# Reshaping a nanobody against inosine triphosphate pyrophosphatase

The target was inosine triphosphate pyrophosphatase from Encephalitozoon cuniculi: MGRIYFATTNLKKLKEIRSLFEADIVHMNIPMVEIQASLERIVDHKLNQVVPCIGEGDAVIVDDTAVAFEGLYGFPGVYIKDFLRIGSRKISEIVGKIGNSNATAFCCLGIAHYRDGRVVKKVFFGELEGSIVESKEDGLEGFDYIFLPSGSSMCLGDMPVDEKNRISHRRIASKKLADYMASVGIIKAHGS

The starting binder was a nanobody: EVQLLESGGGEVQPGGSLRLSCAASGFTVSDYPMSWYRQAPGKQREWVSTILPDGITMYAESVKGRFTISRDNAKNTLYLQMSSLRAEDTAVYYCAKFDVSSGLIGGIVKRYWGQGTLVTVKP

In silico complex, binder last:
Amino acid sequence: MGRIYFATTNLKKLKEIRSLFEADIVHMNIPMVEIQASLERIVDHKLNQVVPCIGEGDAVIVDDTAVAFEGLYGFPGVYIKDFLRIGSRKISEIVGKIGNSNATAFCCLGIAHYRDGRVVKKVFFGELEGSIVESKEDGLEGFDYIFLPSGSSMCLGDMPVDEKNRISHRRIASKKLADYMASVGIIKAHGS
Amino acid sequence: EVQLLESGGGEVQPGGSLRLSCAASGFTVSDYPMSWYRQAPGKQREWVSTILPDGITMYAESVKGRFTISRDNAKNTLYLQMSSLRAEDTAVYYCAKFDVSSGLIGGIVKRYWGQGTLVTVKP
């Protein structure tokens, strides 16, 4: 079996990805340009930048996220990082005044790998429904600290890592990707 | 019509240097990711180095610090400067162009190869 890369410059994201897969994940430290497009197209564009950097038999994984606020008709979507620049507190205040706190978080994991001597690309989505709430404390920045998953008593950012990794949109996408990788022989199927 | 013509291979002593060239036609080298790959006898073709349109370069761990990828846009040519050559660098070296815009999700990324140039590092 070849190597499985995760392409990112974010070491915290790398640690999270490694905890979601049983296979050895090799870091590919490469900056990638993010275009303004749908989540799927952004991930595809990331894949196109890193597919020329893997050998035959290897695979490379990339990711991106989006958040759709129901009260904002799906905004910010893929622009969540830019939206967060106004501050997590300000965002929760806006949502409170609108009167609709419902939101959905999305993760898209993309993979490029060799199949019969050719390079193929696939994407896998995970989504998690929840609500936008006021962060627990001032100074906690990031989407995770204002997103309360449906059925949970705490925001993603306030959860122990193990609990977050059981329910997150990234975990949902990672399960689909792992099943695919096993089905095409990139990783071993369970029980072998 | 896309064509890639590698040259500059040959025999060299350990520790020596070679510069490989890949003359390209039918497209502009700086508009696409361009890579070098190599294949030793009985082994799979392995990635060596990539230069992206924006000039970012990447190297396989086995060649970092010894090989340098570059391009000359006026000559539409890709280069691989190899130094401190070792016996394990013996391989046929291939220039590759990736047409990443032709691939769709679920589809196949189209690749173009040259015929290769042989590099032999003597024992």
């Amino acid at each position: 079996m070849g190597r499985i890369y995760f392409a990112t410059t974010n070491l915290k994201k790398l640690k999270e990805i490694r905890s979601l897969f049983e296979a050895d994940i090799v870091h590919m430290n490469i900056p990638m340009v993010e275009i303004q497009a749908s989540l799927e197209r952004i991930v595809d564009h990331k894949l196109n930048q890193v597919v020329p950097c893997i050998g035959e038999g290897d695979a490379v994984i990339v990711d991106d996220t989006a958040v759709a606020f129901e009260g904002l008709y799906g905004f910010p979507g893929v622009y969540i990082k830019d939206f967060l620049r106004i501050g997590s507190r300000k965002i929760s205040e806006i949502v409170g005044k609108i009167g609709n706190s419902n939101a959905t978080a999305f993760c898209c994991l993309g993979i490029a790998h060799y199949r019969d001597g050719r390079v193929v690309k696939k994407v896998f989505f995970g989504e998690l429904e929840g609500s936008i709430v006021e962060s627990k404390e001032d100074g906690l920045e990031g989407f995770d600290y204002i997103f309360l998953p449906s059925g949970s008593s705490m925001c993603l950012g306030d959860m122990p890592v193990d609990e977050k990794n059981r329910i997150s949109h990234r975990r949902i996408a990672s399960k689909k990707l792992a099943d695919y990788m096993a089905s095409v022989g990139i990783i071993k199927a369970h029980g072998s | 019509e896309v064509q890639l013509l590698e040259s500059g291979g040959g025999e060299v002593q350990p520790g020596g240097s070679l510069r490989l060239s890949c003359a390209a036609s039918g497209f502009t080298v700086s508009d696409y990711p361009m890579s070098w790959y190599r294949q030793a006898p009985g082994k799979q073709r392995e990635w060596v180095s990539t230069i992206l349109p924006d000039g970012i370069t990447m190297y396989a761990e086995s060649v970092k610090g010894r090989f340098t990828i570059s391009r000359d846009n006026a000559k539409n040519t890709l280069y691989l400067q190899m130094s401190s050559l070792r016996a394990e660098d013996t391989a046929v070296y291939y220039c590759a162009k990736f047409d990443v815009s032709s691939g769709l999700i679920g589809g196949i990324v189209k690749r173009y190869w040259g015929q290769g140039t042989l590099v032999t590092v003597k024992p």

The nanobody cupped target Pro52, Cys53 and Ile54 with framework and CDR residues. Its CDR3 ran alongside a target strand, forming backbone hydrogen bonds with Val119 and Lys121 there. Numbering is sequential along each chain and follows no antibody scheme.

Structures and outcomes alike came from computed predictions, with nothing measured. Each trial made substitutions in the best binder so far, the working design, and was compared with it.

## Trial 1: Asp54Ser

Asp54Ser was expected to give a stronger binder and was kept. This CDR2 aspartate had grazed target Val33, while serine made no steady contact. Removing a charge beside a nonpolar residue may have helped.

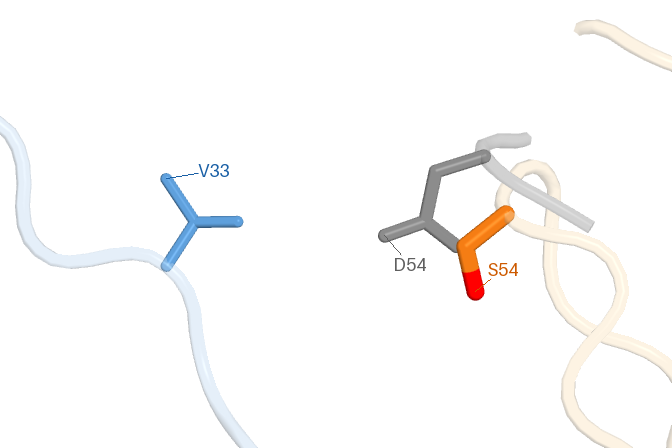
Asp54Ser near target Val33, with the old side chain gray, the new one orange and the target blue. Throughout, dashed lines are the polar contacts of just the one model drawn; the discussion ignores those that don't recur across predictions.

## Trial 2: Thr50Trp

Thr50Trp was predicted to weaken binding greatly and was dropped. In CDR2, threonine had touched target Pro52 and Cys53 and hydrogen-bonded to the proline's backbone. The variant could not be placed reliably, perhaps because tryptophan was too bulky.

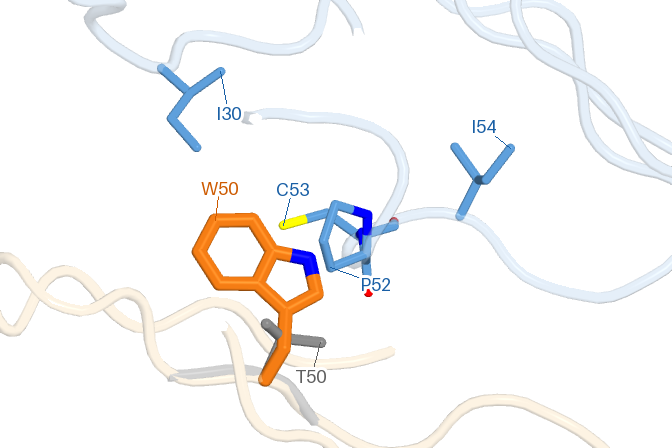
Thr50Trp with target Ile30, Pro52, Cys53 and Ile54.

## Trial 3: Phe98Arg

With Phe98Arg, a much weaker binder was expected, so phenylalanine stayed. Its ring, in CDR3, had rested against target Pro52. Arginine's long, positive side chain may have fitted poorly, but the variant's pose was too uncertain to tell.

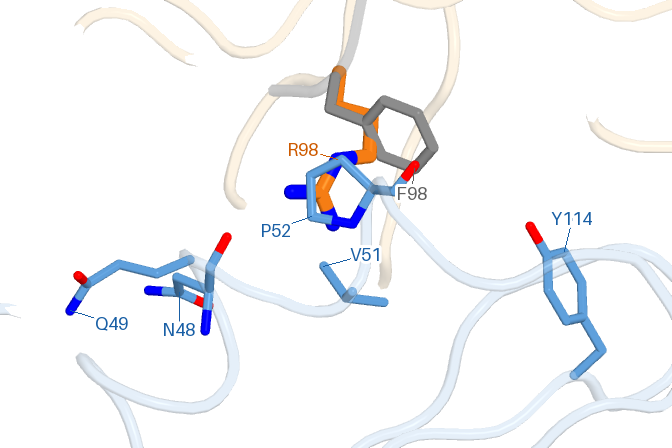
Phe98Arg with target Val51, Pro52 and Tyr114.

## Trial 4: Pro33Tyr, Ser35Thr and Val100Gly

Together, Pro33Tyr, Ser35Thr and Val100Gly made a far weaker predicted binder and were discarded. In CDR1, Pro33 had leaned on target Pro52 and Ser35 had brushed it, while CDR3 Val100 met target Asn48. No dependable pose emerged, and no single substitution could be blamed.

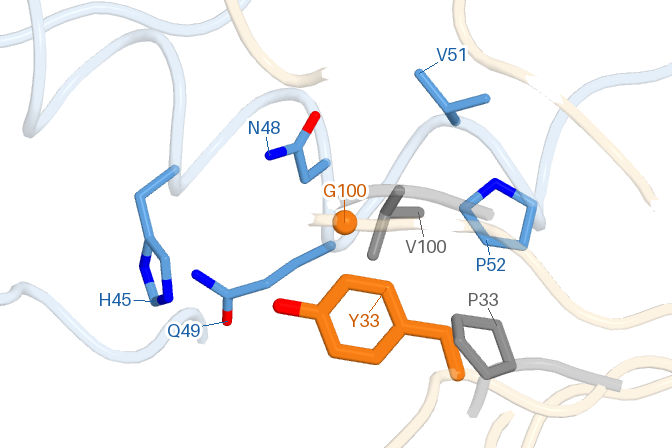
Pro33Tyr and Val100Gly with target Asn48 and Pro52.

## Trial 5: Ser35Arg

Ser35Arg sharply lowered expected affinity and was rejected. Serine had only skimmed target Pro52, and the variant found no convincing placement. A light contact need not mean spare room.

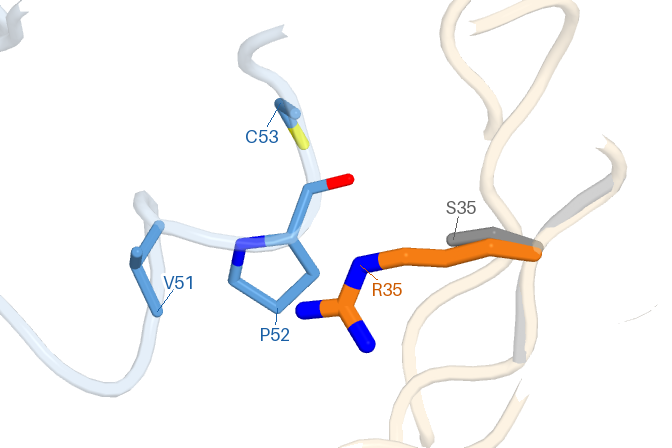
Ser35Arg with target Val51, Pro52 and Cys53.

## Trial 6: Ser35Lys

Ser35Lys was also expected to bind far more weakly, leaving serine beside target Pro52. Again the pose was unresolved, suggesting that long, positive side chains did not suit this position.

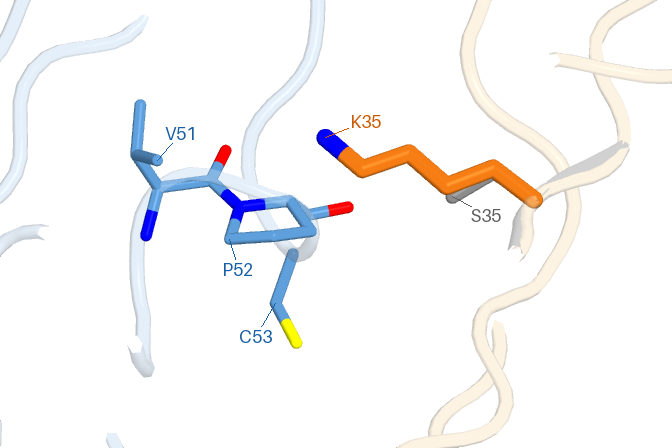
Ser35Lys with target Val51, Pro52 and Cys53.

## Trial 7: Met58Tyr, Leu104Val and Gly106Asp

Combining Met58Tyr, Leu104Val and Gly106Asp gave a stronger predicted binder, which became the working design. In CDR2, tyrosine retained methionine's contacts with target Ile30 and Cys53 and added a hydrogen bond to the target's Pro31 backbone. A ring tipped with a hydroxyl can serve both purposes.

In CDR3, the Val104 backbone bonded to target Lys121. Asp106 traded glycine's backbone bond with that lysine for contact with target Lys122 and a bond to the target's Val123 backbone. Elsewhere, binder Tyr37 gained a bond to target Pro52, while binder Trp47 lost target Ile54. Credit belonged to the whole set.

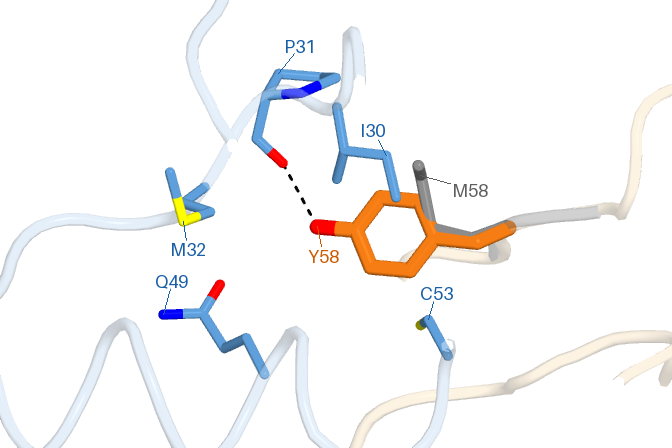
Met58Tyr with target Ile30, Pro31 and Cys53.

## Trial 8: Thr50Met, Leu52His and Val109Tyr

Predicted binding fell steeply with Thr50Met, Leu52His and Val109Tyr, and none was kept. Binder Thr50, Leu52 and Val109 had sat against target Pro52, Gln49 and Val119, respectively. Larger side chains may have crowded these contacts, though no trustworthy pose showed how.

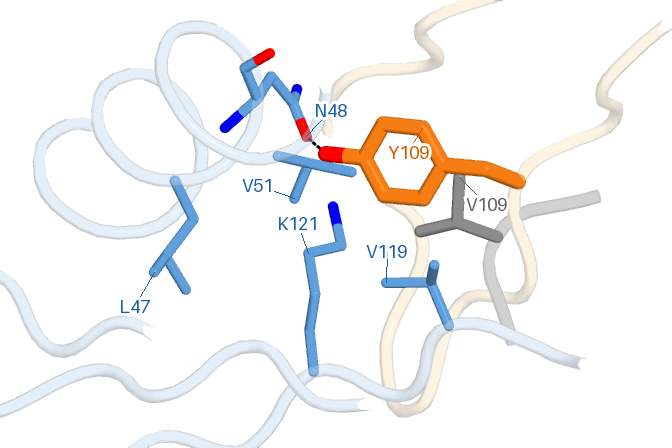
Val109Tyr with target Val51, Val119 and Lys121.

## Trial 9: Thr50Ile, Gly103Trp and Asp106Tyr

The variant carrying Thr50Ile, Gly103Trp and Asp106Tyr was expected to be a much weaker binder and was set aside. It lost threonine's hydroxyl near target Pro52 and put large rings where CDR3 had approached target Arg41 and Lys122. Its placement was uncertain, leaving the cause open.

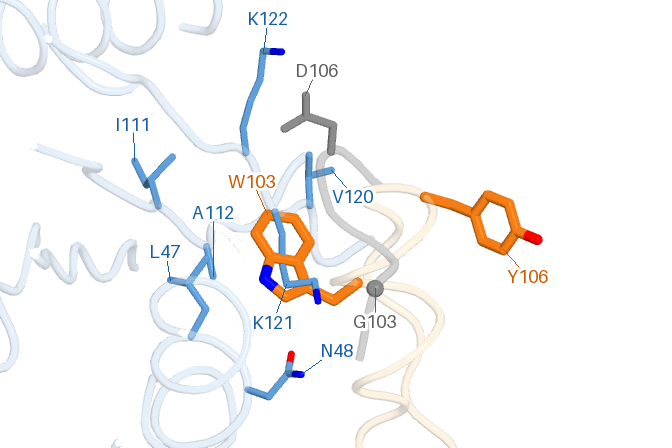
Gly103Trp and Asp106Tyr with target Asn48, Lys121 and Lys122.

## Trial 10: Leu52Gln, Gly107Asp and Arg111Lys

Leu52Gln, Gly107Asp and Arg111Lys yielded a weaker predicted binder and were not adopted. Binder Gln52 bonded to the target's Gln49 backbone, and Asp107 preserved CDR3's pairing with target Lys121. Binder Lys111 still reached target Tyr114 but lost arginine's salt bridge to target Glu56 and its contacts with target Gly117 and Val119. Lysine offers fewer hydrogen-bond donors, which may have mattered.

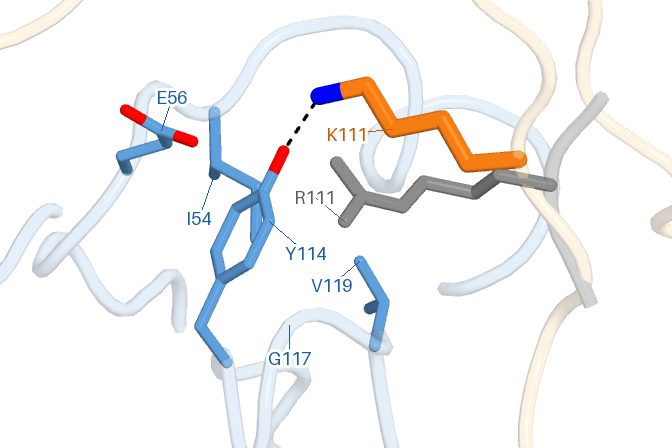
Arg111Lys with target Glu56, Tyr114, Gly117 and Val119.

## Trial 11: Phe98Asp, Ile105Val and Gly107Asp

A stronger binder was expected from Phe98Asp, Ile105Val and Gly107Asp, and all three were carried forward. Binder position 98 shifted its contact from target Pro52 to Val51. Binder Val105 still met target Glu40, Asp44 and Val123, and binder Asp107 stayed paired with target Lys121.

Binder Arg111 gained hydrogen bonds to the target backbone at Val51 and Ile54, while binder Ser35, Trp47 and Thr50 lost theirs to target Pro52. Asp98 may have helped position the binder's arginine, but its effect was not isolated.

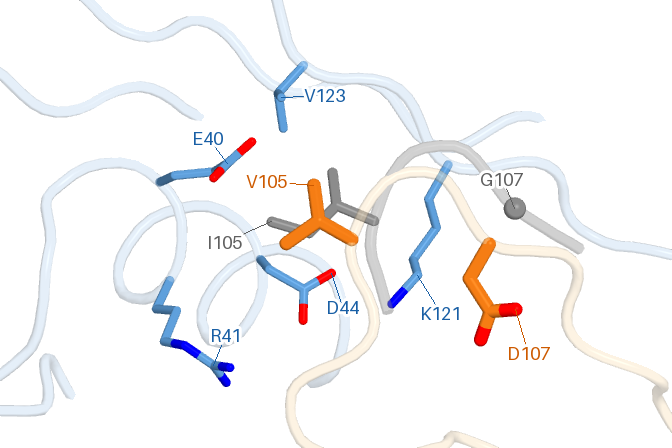
Ile105Val and Gly107Asp with target Glu40, Asp44, Lys121 and Val123.

## Trial 12: Tyr58Lys, Val104Ile and Asp107Gly

Tyr58Lys, Val104Ile and Asp107Gly greatly reduced modelled affinity and were dropped. Binder Lys58 kept target Ile30 and Pro31 but exchanged target Cys53 for Gln49. Both CDR3 positions retained their backbone bonds to target Lys121. These modest shifts did not readily explain so large a drop.

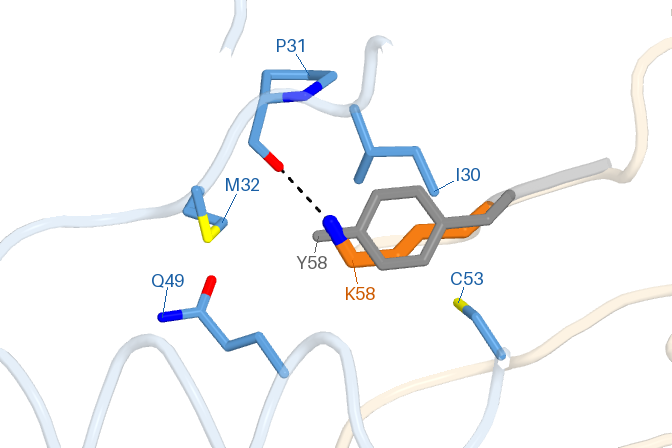
Tyr58Lys with target Ile30, Pro31, Gln49 and Cys53.

## Trial 13: Val100Ala

Val100Ala was expected to bind about equally well, and valine stayed. The shorter alanine lost touch with target Asn48. Other contacts came and went, including a new bond from binder Ser101 to target Lys121, so gains may have offset losses.

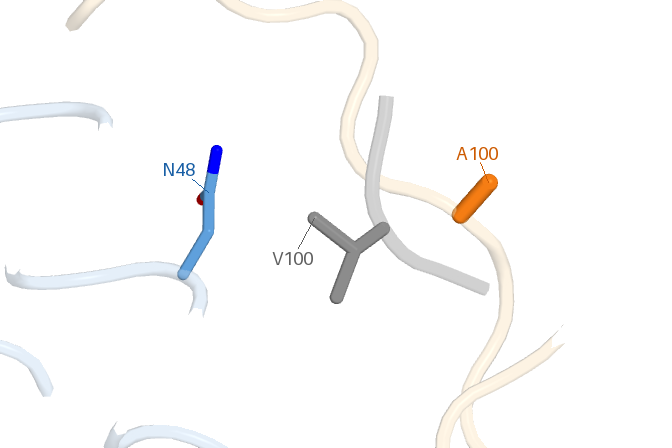
Val100Ala with target Asn48.

## Trial 14: Pro33Val, Asp98Phe and Arg111Leu

Pro33Val, Asp98Phe and Arg111Leu produced a far weaker predicted binder and were rejected. Binder Val33 and Phe98 both touched target Pro52. Binder Leu111 met only target Val119, giving up arginine's bonds to target Val51, Ile54 and Gly117 and its contact with target Tyr114. Leucine's side chain cannot hydrogen-bond, making it a plausible contributor.

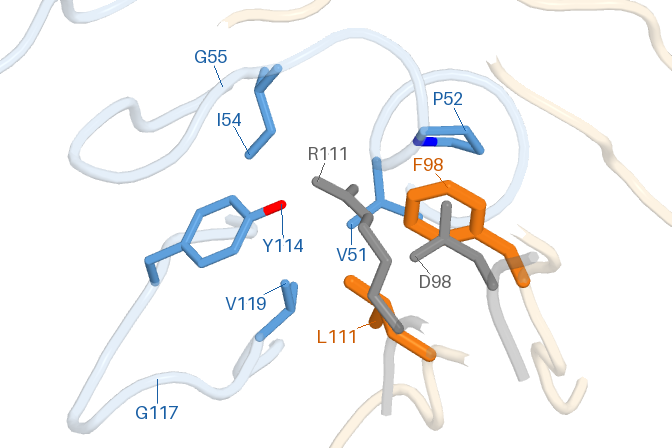
Arg111Leu and Asp98Phe with target Val51, Pro52, Ile54 and Tyr114.

## Trial 15: Asp107Trp

With Asp107Trp, the nanobody was expected to be a much weaker binder, so aspartate remained. Tryptophan lay against target Lys121 but lost the backbone pairing with it. Binder Val104 also lost its bond to that lysine, and binder Val105 left target Glu40, suggesting that the large ring displaced the loop.

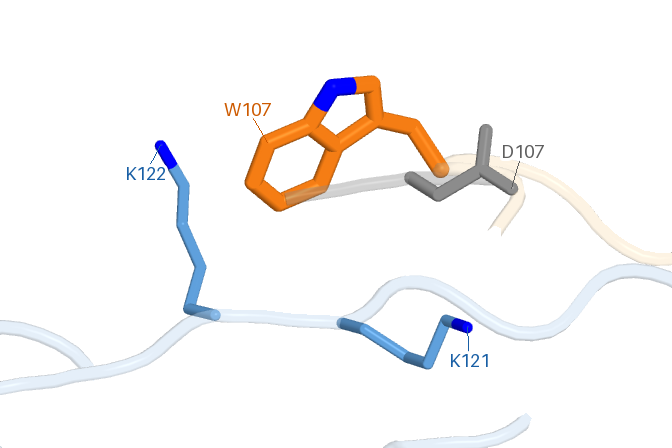
Asp107Trp with target Lys121 and Lys122.

## Trial 16: Ser101Arg

Ser101Arg strengthened predicted binding and joined the working design. This CDR3 serine had grazed target Asn48 and Lys121, and arginine merely brushed the asparagine. The contacts did not explain the gain.

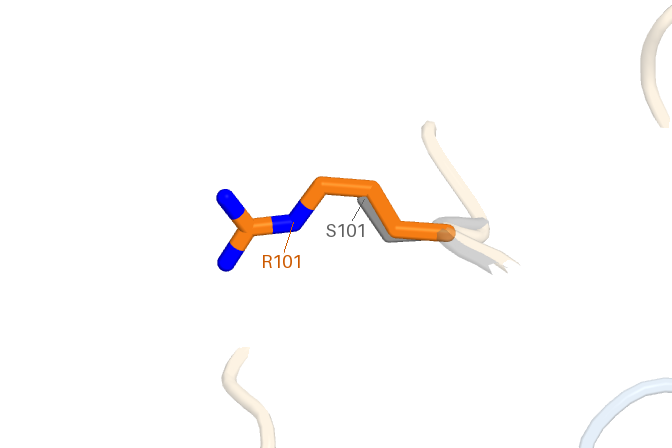
Ser101Arg, with no target residue close enough to be drawn.

## Trial 17: Asp98Phe, Asp106Gly and Asp107Gly

The reversions Asp98Phe, Asp106Gly and Asp107Gly were expected to give a far weaker binder and were discarded. Binder Gly106 left target Lys122 and Val123 for Asp44, although binder Gly107 stayed paired with target Lys121. Binder Arg111 lost its bonds to target Val51 and Ile54, while binder Trp47 and Thr50 regained theirs to target Pro52. Flexible, uncharged glycines may have suited the lysine-bearing strand less well, but the effects could not be separated.

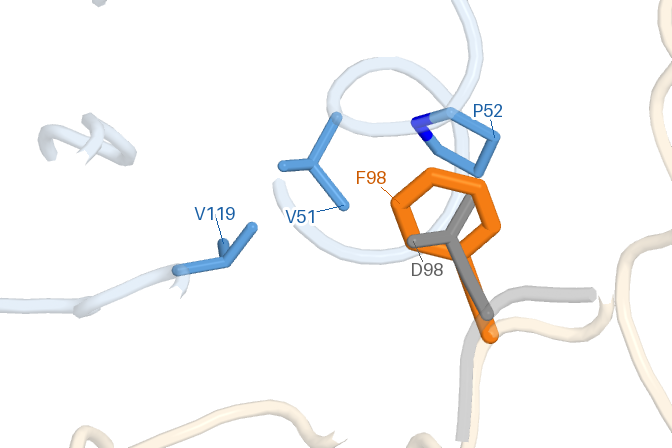
Asp98Phe with target Val51, Pro52 and Val119.

## The final design and what the target wants

The best design came from trial 16: EVQLLESGGGEVQPGGSLRLSCAASGFTVSDYPMSWYRQAPGKQREWVSTILPSGITYYAESVKGRFTISRDNAKNTLYLQMSSLRAEDTAVYYCAKDDVRSGVVDDIVKRYWGQGTLVTVKP

It carried Asp54Ser, Met58Tyr, Phe98Asp, Ser101Arg, Leu104Val, Ile105Val, Gly106Asp and Gly107Asp. Its interface was confidently modelled, and it was expected to be a much stronger binder than the start.

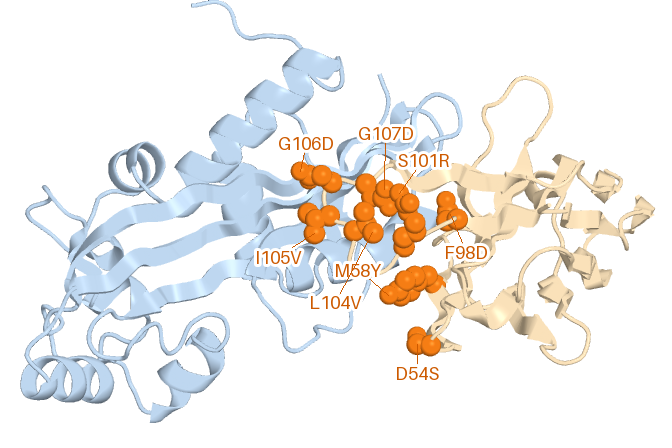
The final complex, with the target pale blue, the binder pale orange and the substituted side chains as orange spheres.

The predictions favored a binder that gripped two patches. Around target Pro52, they favored compact binder residues at 33, 35 and 50, flanked by aromatic Tyr37, Trp47 and Tyr58. Along the target strand from Val119 to Val123, they favored CDR3 backbone pairing through 107 and 109, with valines at 104, 105 and 109 and aspartates at 106 and 107. Binder Arg111 linked the patches with hydrogen bonds, apparently helped by binder Asp98.

Most of these preferences rested on grouped substitutions. Only binder Ser54 and Arg101 were shown to improve predicted binding individually, and position 100 tolerated alanine. The predictions disfavored long, positive side chains at binder positions 35 and 98, added bulk at 50, tryptophan at 107, and combinations that replaced Arg111.